# Redesigning a minibinder against a probable enoyl-CoA hydratase

The target is a probable enoyl-CoA hydratase from Actinomycetes.

Target sequence: MVLPNLVAAEEDTYSRVLCDQHDGVLRVTLNRTTALNAINATMAKRLQQLWSLVRDDASIHSIIVSAAGVEAFCMGFDVRDPPEPVPSGGDDVGSGAFPRISPKECGVDKHLIVTVNGIACRESFRFLRDADVVVASSNASFFEPPRFTPADDVSNREGGLPAGLRTICATNPTVHNPVTALQAHHAGLVHEVVPLASLRGTAERLAQGMTVDS

Starting binder: MSEENIEMIKRIAKALFKFYGGNADLAIEDVEEMIKFYGGSAEEQLKLMEEIIEEIKEELEAQ

Structure prediction before any mutation:
Amino acid sequence: MVLPNLVAAEEDTYSRVLCDQHDGVLRVTLNRTTALNAINATMAKRLQQLWSLVRDDASIHSIIVSAAGVEAFCMGFDVRDPPEPVPSGGDDVGSGAFPRISPKECGVDKHLIVTVNGIACRESFRFLRDADVVVASSNASFFEPPRFTPADDVSNREGGLPAGLRTICATNPTVHNPVTALQAHHAGLVHEVVPLASLRGTAERLAQGMTVDS
Amino acid sequence: MSEENIEMIKRIAKALFKFYGGNADLAIEDVEEMIKFYGGSAEEQLKLMEEIIEEIKEELEAQ
């Protein structure tokens, strides 16, 4: 079943999620740069449809999730056109009703490489949480806007990040300080830091290494 | 506050303004709180906020 060309053609009429398949590697590119690659309702639906098809496609062994542009990887869900369902605020615990956007959330059990080209924020951390390898450009940064964190949480006054940025990403962070790519690498969130121009080539080499071992 | 951190804060601030679109009040609130977590005197924080606002205005005018 050859899925990416059909899916790419349908979604490419809006150009928001690009698909490119080569030698068992699927590259999925968030391409809504005018909105800093924020995921709106349409993008979330397309991602879910794509992951459903990829899950059962034996011709795909590895996935690269990337984003277009230089400013942001993804600012998270679009607050003006959010994916459904959306919590009504104040019901953040146990609300597991957030739409699934990451391959692993949709049952895809394939190697996942994520390339971070700029600001990674909010729900985009789900891709990082689920990745086997995260490659970041040297200009990448990782941030959670303070408005999404309880005001009485003063744990960061001790000057440190919580143990591992992966824990932060998995638990929806309390980190208010932006984190550089190098800091994220030291914390174990990012496996390699490269110049922006090397990001794509690095991810392709890593993905080819995974498909050879099939 | 280091020059590298200031540059990162400015990039994030500009992104927040774009992300919130026409709701600059939300962007200003987020940037203000972010600056508070980085510390410095109230005067240093205000100066950084003013620089951010000025740079955003310049980018909008240059379109």

All structures and binding effects here come from computation alone, not from measurement.

1. As far as predicted binding goes, R11→W/M34→D is severely detrimental. Binder R11 only grazes the target, but M34, on helix 2, rests against target F143 and P178. The variant cannot be placed reliably. Putting a carboxylate on that hydrophobic patch is the likelier problem, though the tryptophan may contribute.

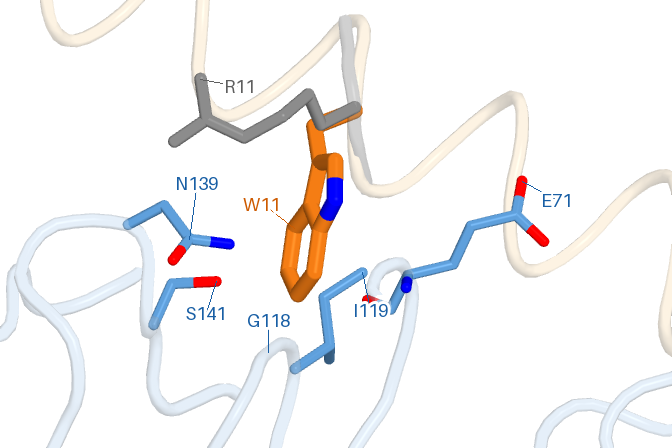
R11→W overlaid on the earlier pose near target I119 and N139, with the old side chain gray, the new one orange and target residues blue. These views use one predicted model apiece and draw its polar contacts as dashes; the description keeps to bonds found in a majority of the models.

2. For the K18→I/Y20→M/D30→S variant, computed affinity declines sharply. In the current lead, K18 forms a salt bridge with target E71, while Y20 and D30 hold target R147. No convincing pose remains, perhaps because three polar interactions are stripped away together.

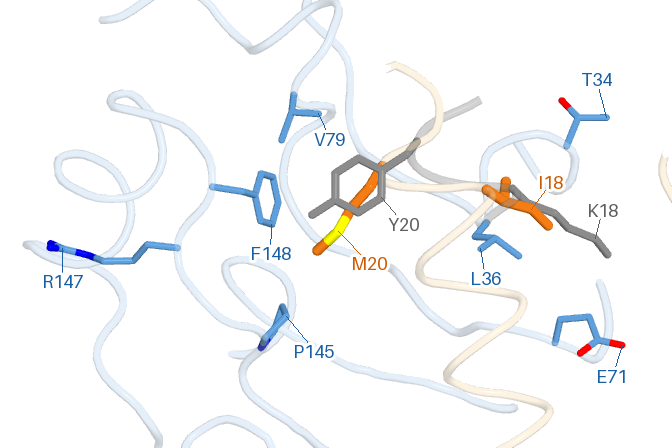
K18→I and Y20→M near target L36, E71 and R147.

3. Relative to the current lead, F19→L/G21→E/D30→L makes the modelled interaction neither stronger nor weaker, so it is not kept. Leucine preserves position 19's packing against target M75 and V79, and E21, in a loop, pairs with target R80. These contacts may offset the loss of several bonds to target R147.

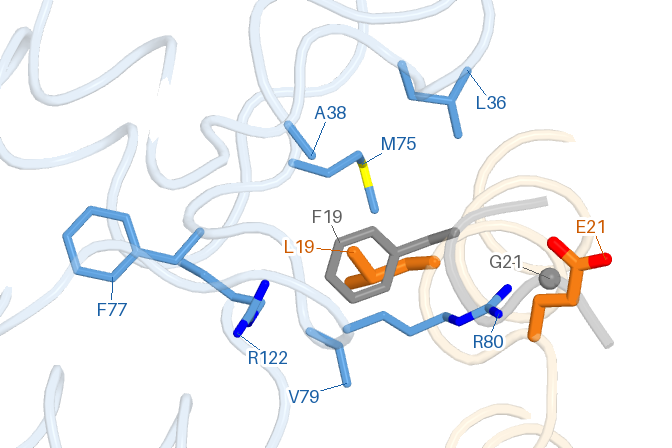
F19→L and G21→E near target M75, V79 and R80.

4. With I12→G/F19→V/Y38→V, the predicted interaction is badly undermined. Binder I12 normally sits against target I119, F143 and P178, F19 covers target M75, and Y38 grips target P178. Shrinking all three presumably removes too much packing surface, and no dependable pose emerges.

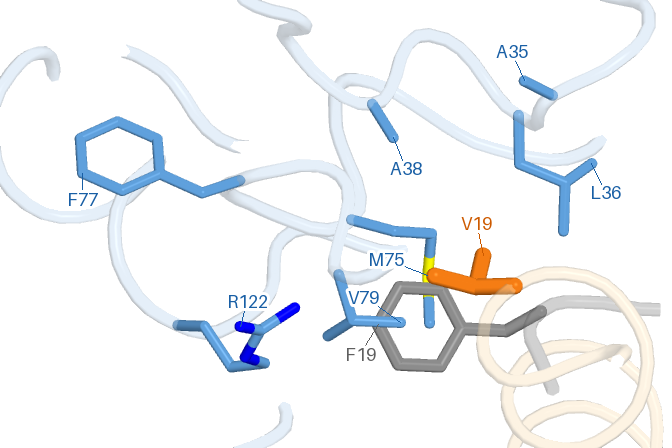
F19→V near target A38, M75 and V79.

5. For binding the target, L16→F/F19→N/Y38→S is predicted to be highly detrimental. F16 retains target F143 and adds M75, but N19 loses target A38 and V79, and S38 gives up the hydrogen bond to the backbone of target P178. Small polar side chains seem poor substitutes for these two rings, though their effects cannot be separated.

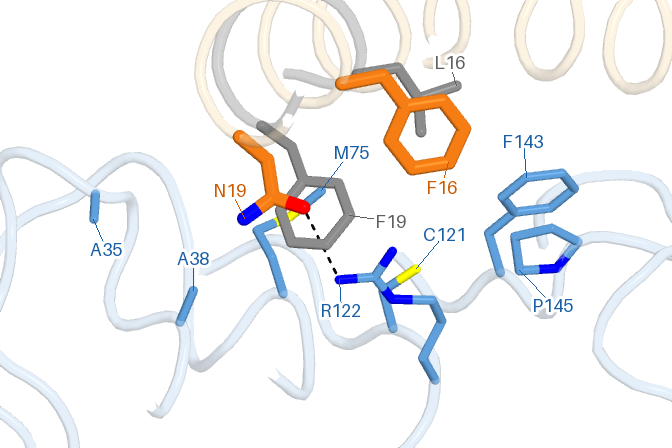
F19→N and L16→F near target A38, M75 and F143.

6. For the M49→I/I53→L variant, predicted affinity improves, and it becomes the current lead. Neither helix 3 position touches the target steadily, before or after. Elsewhere, binder M34 picks up target P146 and binder F37 picks up target E158, so internal repacking may be adjusting how helix 2 is presented.

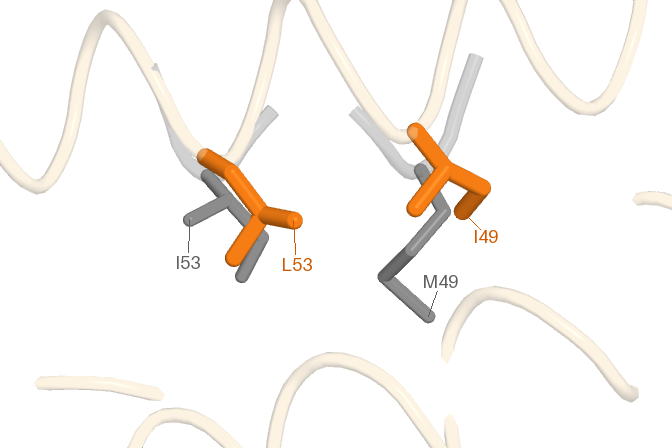
M49→I and I53→L, with no target residue close enough to draw.

7. Relative to the current lead, F37→A/Y38→V makes the computed interaction weaker. Position 37 trades target E158 and G159 for T174, H176 and N177. V38 still meets target P178 but has no hydroxyl to bond with its backbone, and binder M34 loses target P146. The smaller side chains probably hold the end of helix 2 less firmly.

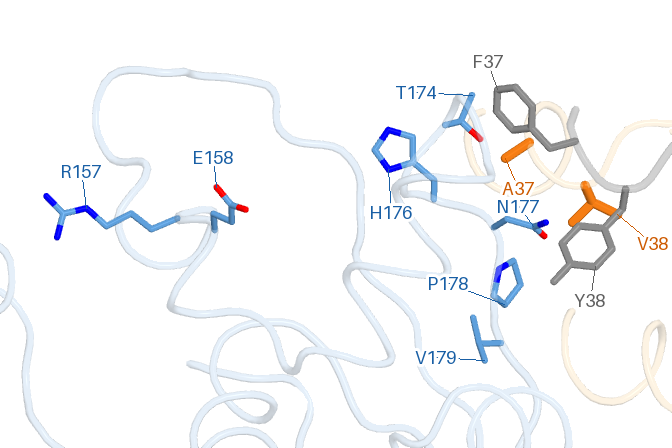
F37→A and Y38→V near target E158, H176 and P178.

8. With L16→Y/Y20→W, the modelled interaction is severely undermined. In the current lead, L16 lies against target F143, and Y20 hydrogen-bonds to target R147. Both replacements add bulk to helix 1 and may crowd the interface, but there is no trustworthy pose in which to check.

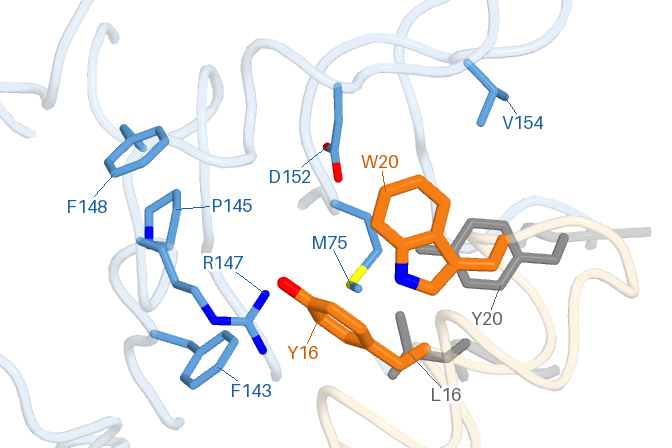
Y20→W and L16→Y near target F143 and R147.

9. As far as predicted binding goes, I52→L/E54→K/I56→F is detrimental. These helix 3 positions make no lasting target contact in either design. Binder M8 nevertheless loses target S141 and T180, and binder E33 loses target P146, suggesting an indirect effect on how the other helices sit.

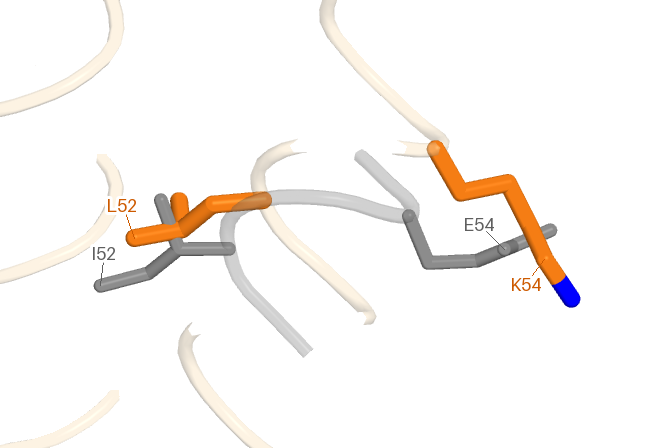
I52→L and E54→K, with no target residue within drawing range.

10. For the I12→W/E29→L/F37→D variant, expected affinity declines steeply. W12 reaches more of the target and even hydrogen-bonds to its S141. However, binder L16 comes off target F143, position 29 and Y20 lose their bonds to target R147, and D37 meets target T174 instead of E158 and G159. The large indole may gain its contacts at its neighbours' expense, although any of the three replacements could be responsible.

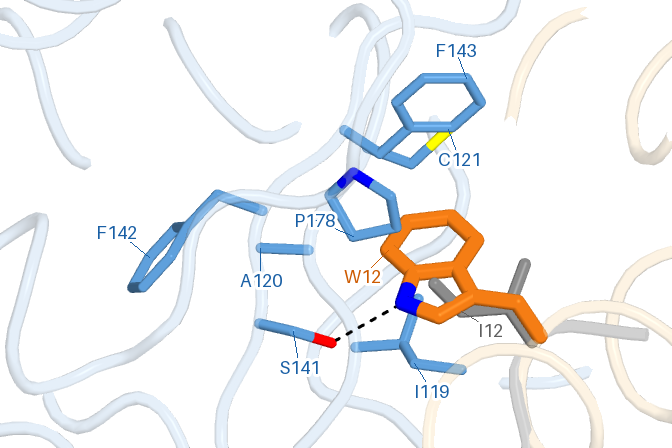
I12→W near target I119, S141, F143 and P178.

11. Relative to the current lead, E32→D/E50→R/A62→K makes the predicted interaction stronger, and all three replacements are carried forward. None contacts the target steadily, yet the pose shifts. Binder Y20 leaves target R147 for V79, D30 pairs with target R122, and M34 gains target E144. The added positive charge may favor this seating, but the contacts do not show why.

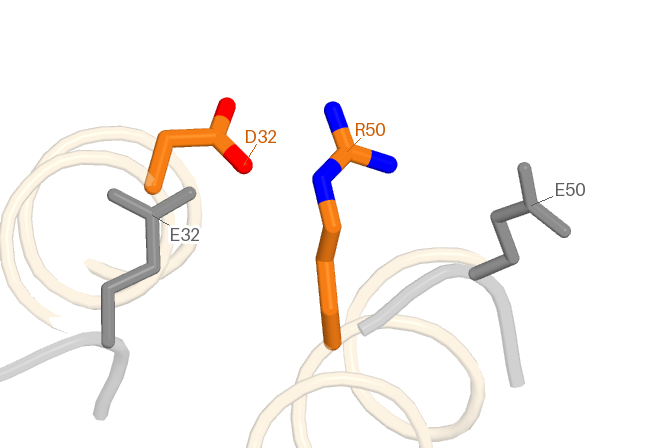
E32→D and E50→R, with the old binder overlaid on the new pose and no target residue near enough to draw.

12. With A15→T/Y38→F/A42→M, the computed interaction is greatly undermined. T15 adds target L36 and M42 keeps target N177, but F38, lacking the hydroxyl, loses the hydrogen bonds to target E144 and N177. The binder shifts, taking its L16 off target F143 and its Q45 and I49 off target P178. The missing hydroxyl and the added bulk are both plausible causes.

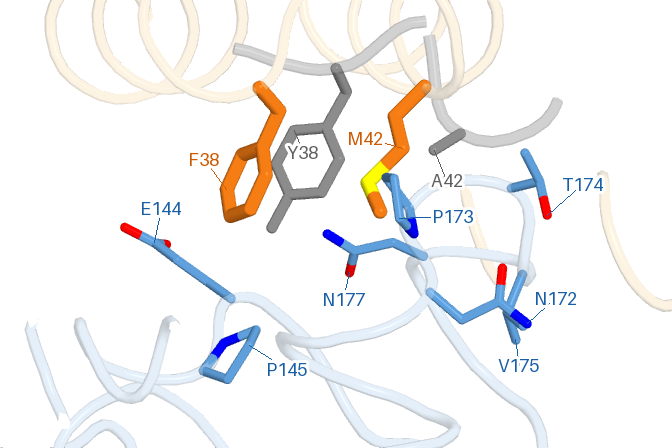
Y38→F and A42→M near target E144 and N177.

13. For binding the target, L16→R/Y38→S is predicted to be strongly detrimental. R16 keeps target F143 and forms a salt bridge with target E144, while S38 only brushes the surface. Binder D30 also loses its pairing with target R122. The new salt bridge apparently cannot pay for removing the tyrosine and bringing charge onto a hydrophobic patch.

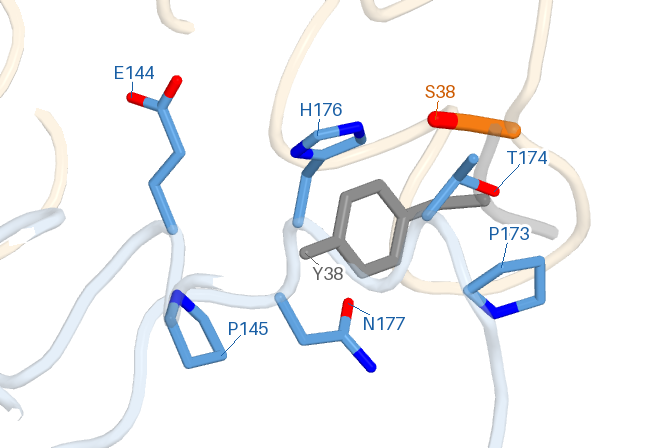
Y38→S near target E144, T174, H176 and N177.

14. For the I52→L/I56→F variant, predicted affinity holds steady, and the current lead stays. Neither position engages the target persistently. Binder G39 gains a backbone hydrogen bond with target P173, possibly balancing the one Y38 loses to target E144. This casts suspicion on E54→K in trial 9, although the lead has changed since then.

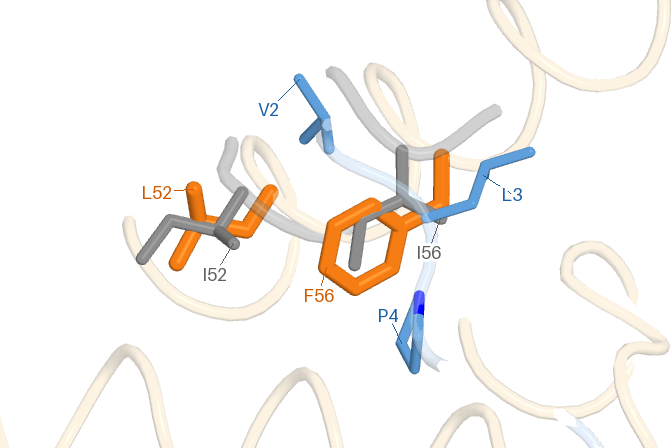
I56→F and I52→L with target V2, L3 and P4.

15. Relative to the current lead, F37→S/I49→M/I52→L leaves the modelled interaction about as strong, and it is not adopted. S37 gives up the ring's packing against target R147, and L52 stays off the interface. Position 49, which in this pose reaches target F143 and P178, keeps both as methionine, so either hydrophobic side chain seems to fit.

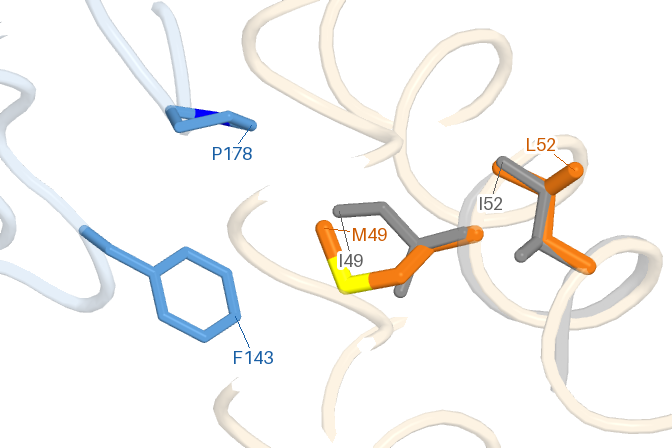
I49→M and I52→L with target F143 and P178.

The best design combines M49→I/I53→L with E32→D/E50→R/A62→K. It is predicted to bind far better than the starting binder, with a confidently modelled interface.

Final binder: MSEENIEMIKRIAKALFKFYGGNADLAIEDVDEMIKFYGGSAEEQLKLIREILEEIKEELEKQ

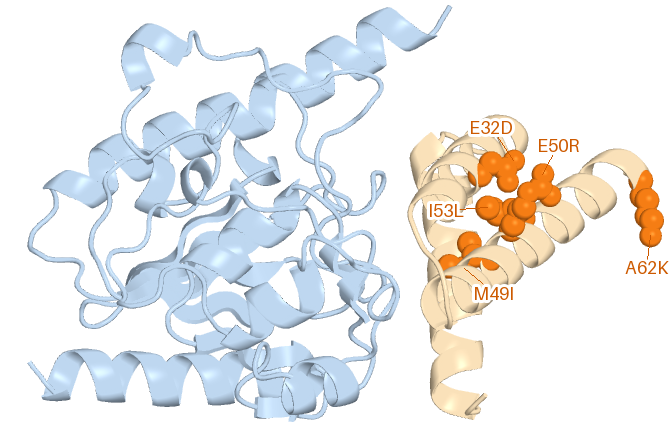
The final complex, with the target pale blue, the binder pale orange and side chains that differ from the start as orange spheres.

The predictions favor a binder that covers the target's I119, F143 and P178 patch with medium-sized hydrophobic side chains, here M8, I12, L16, M34, L46 and I49. Binder A15, F19 and Y20 cover a second patch around target M75 and V79, where leucine also appears tolerable at position 19. Tyrosine is favored at binder position 38, bonding to target E144 and N177: every variant without it fares worse, though each carries other replacements too. Binder Q45 bonds to the target backbone at N177 and P178, while K18 and D30 supply charges complementary to target E71 and R122.

The same predictions argue against charging, greatly enlarging or cutting back the binder's central hydrophobic residues, whereas its F37 looks dispensable in the final pose. Both gains come from grouped replacements at positions then outside the interface, so the favored approach is to preserve the contact residues and tune the scaffold that presents them.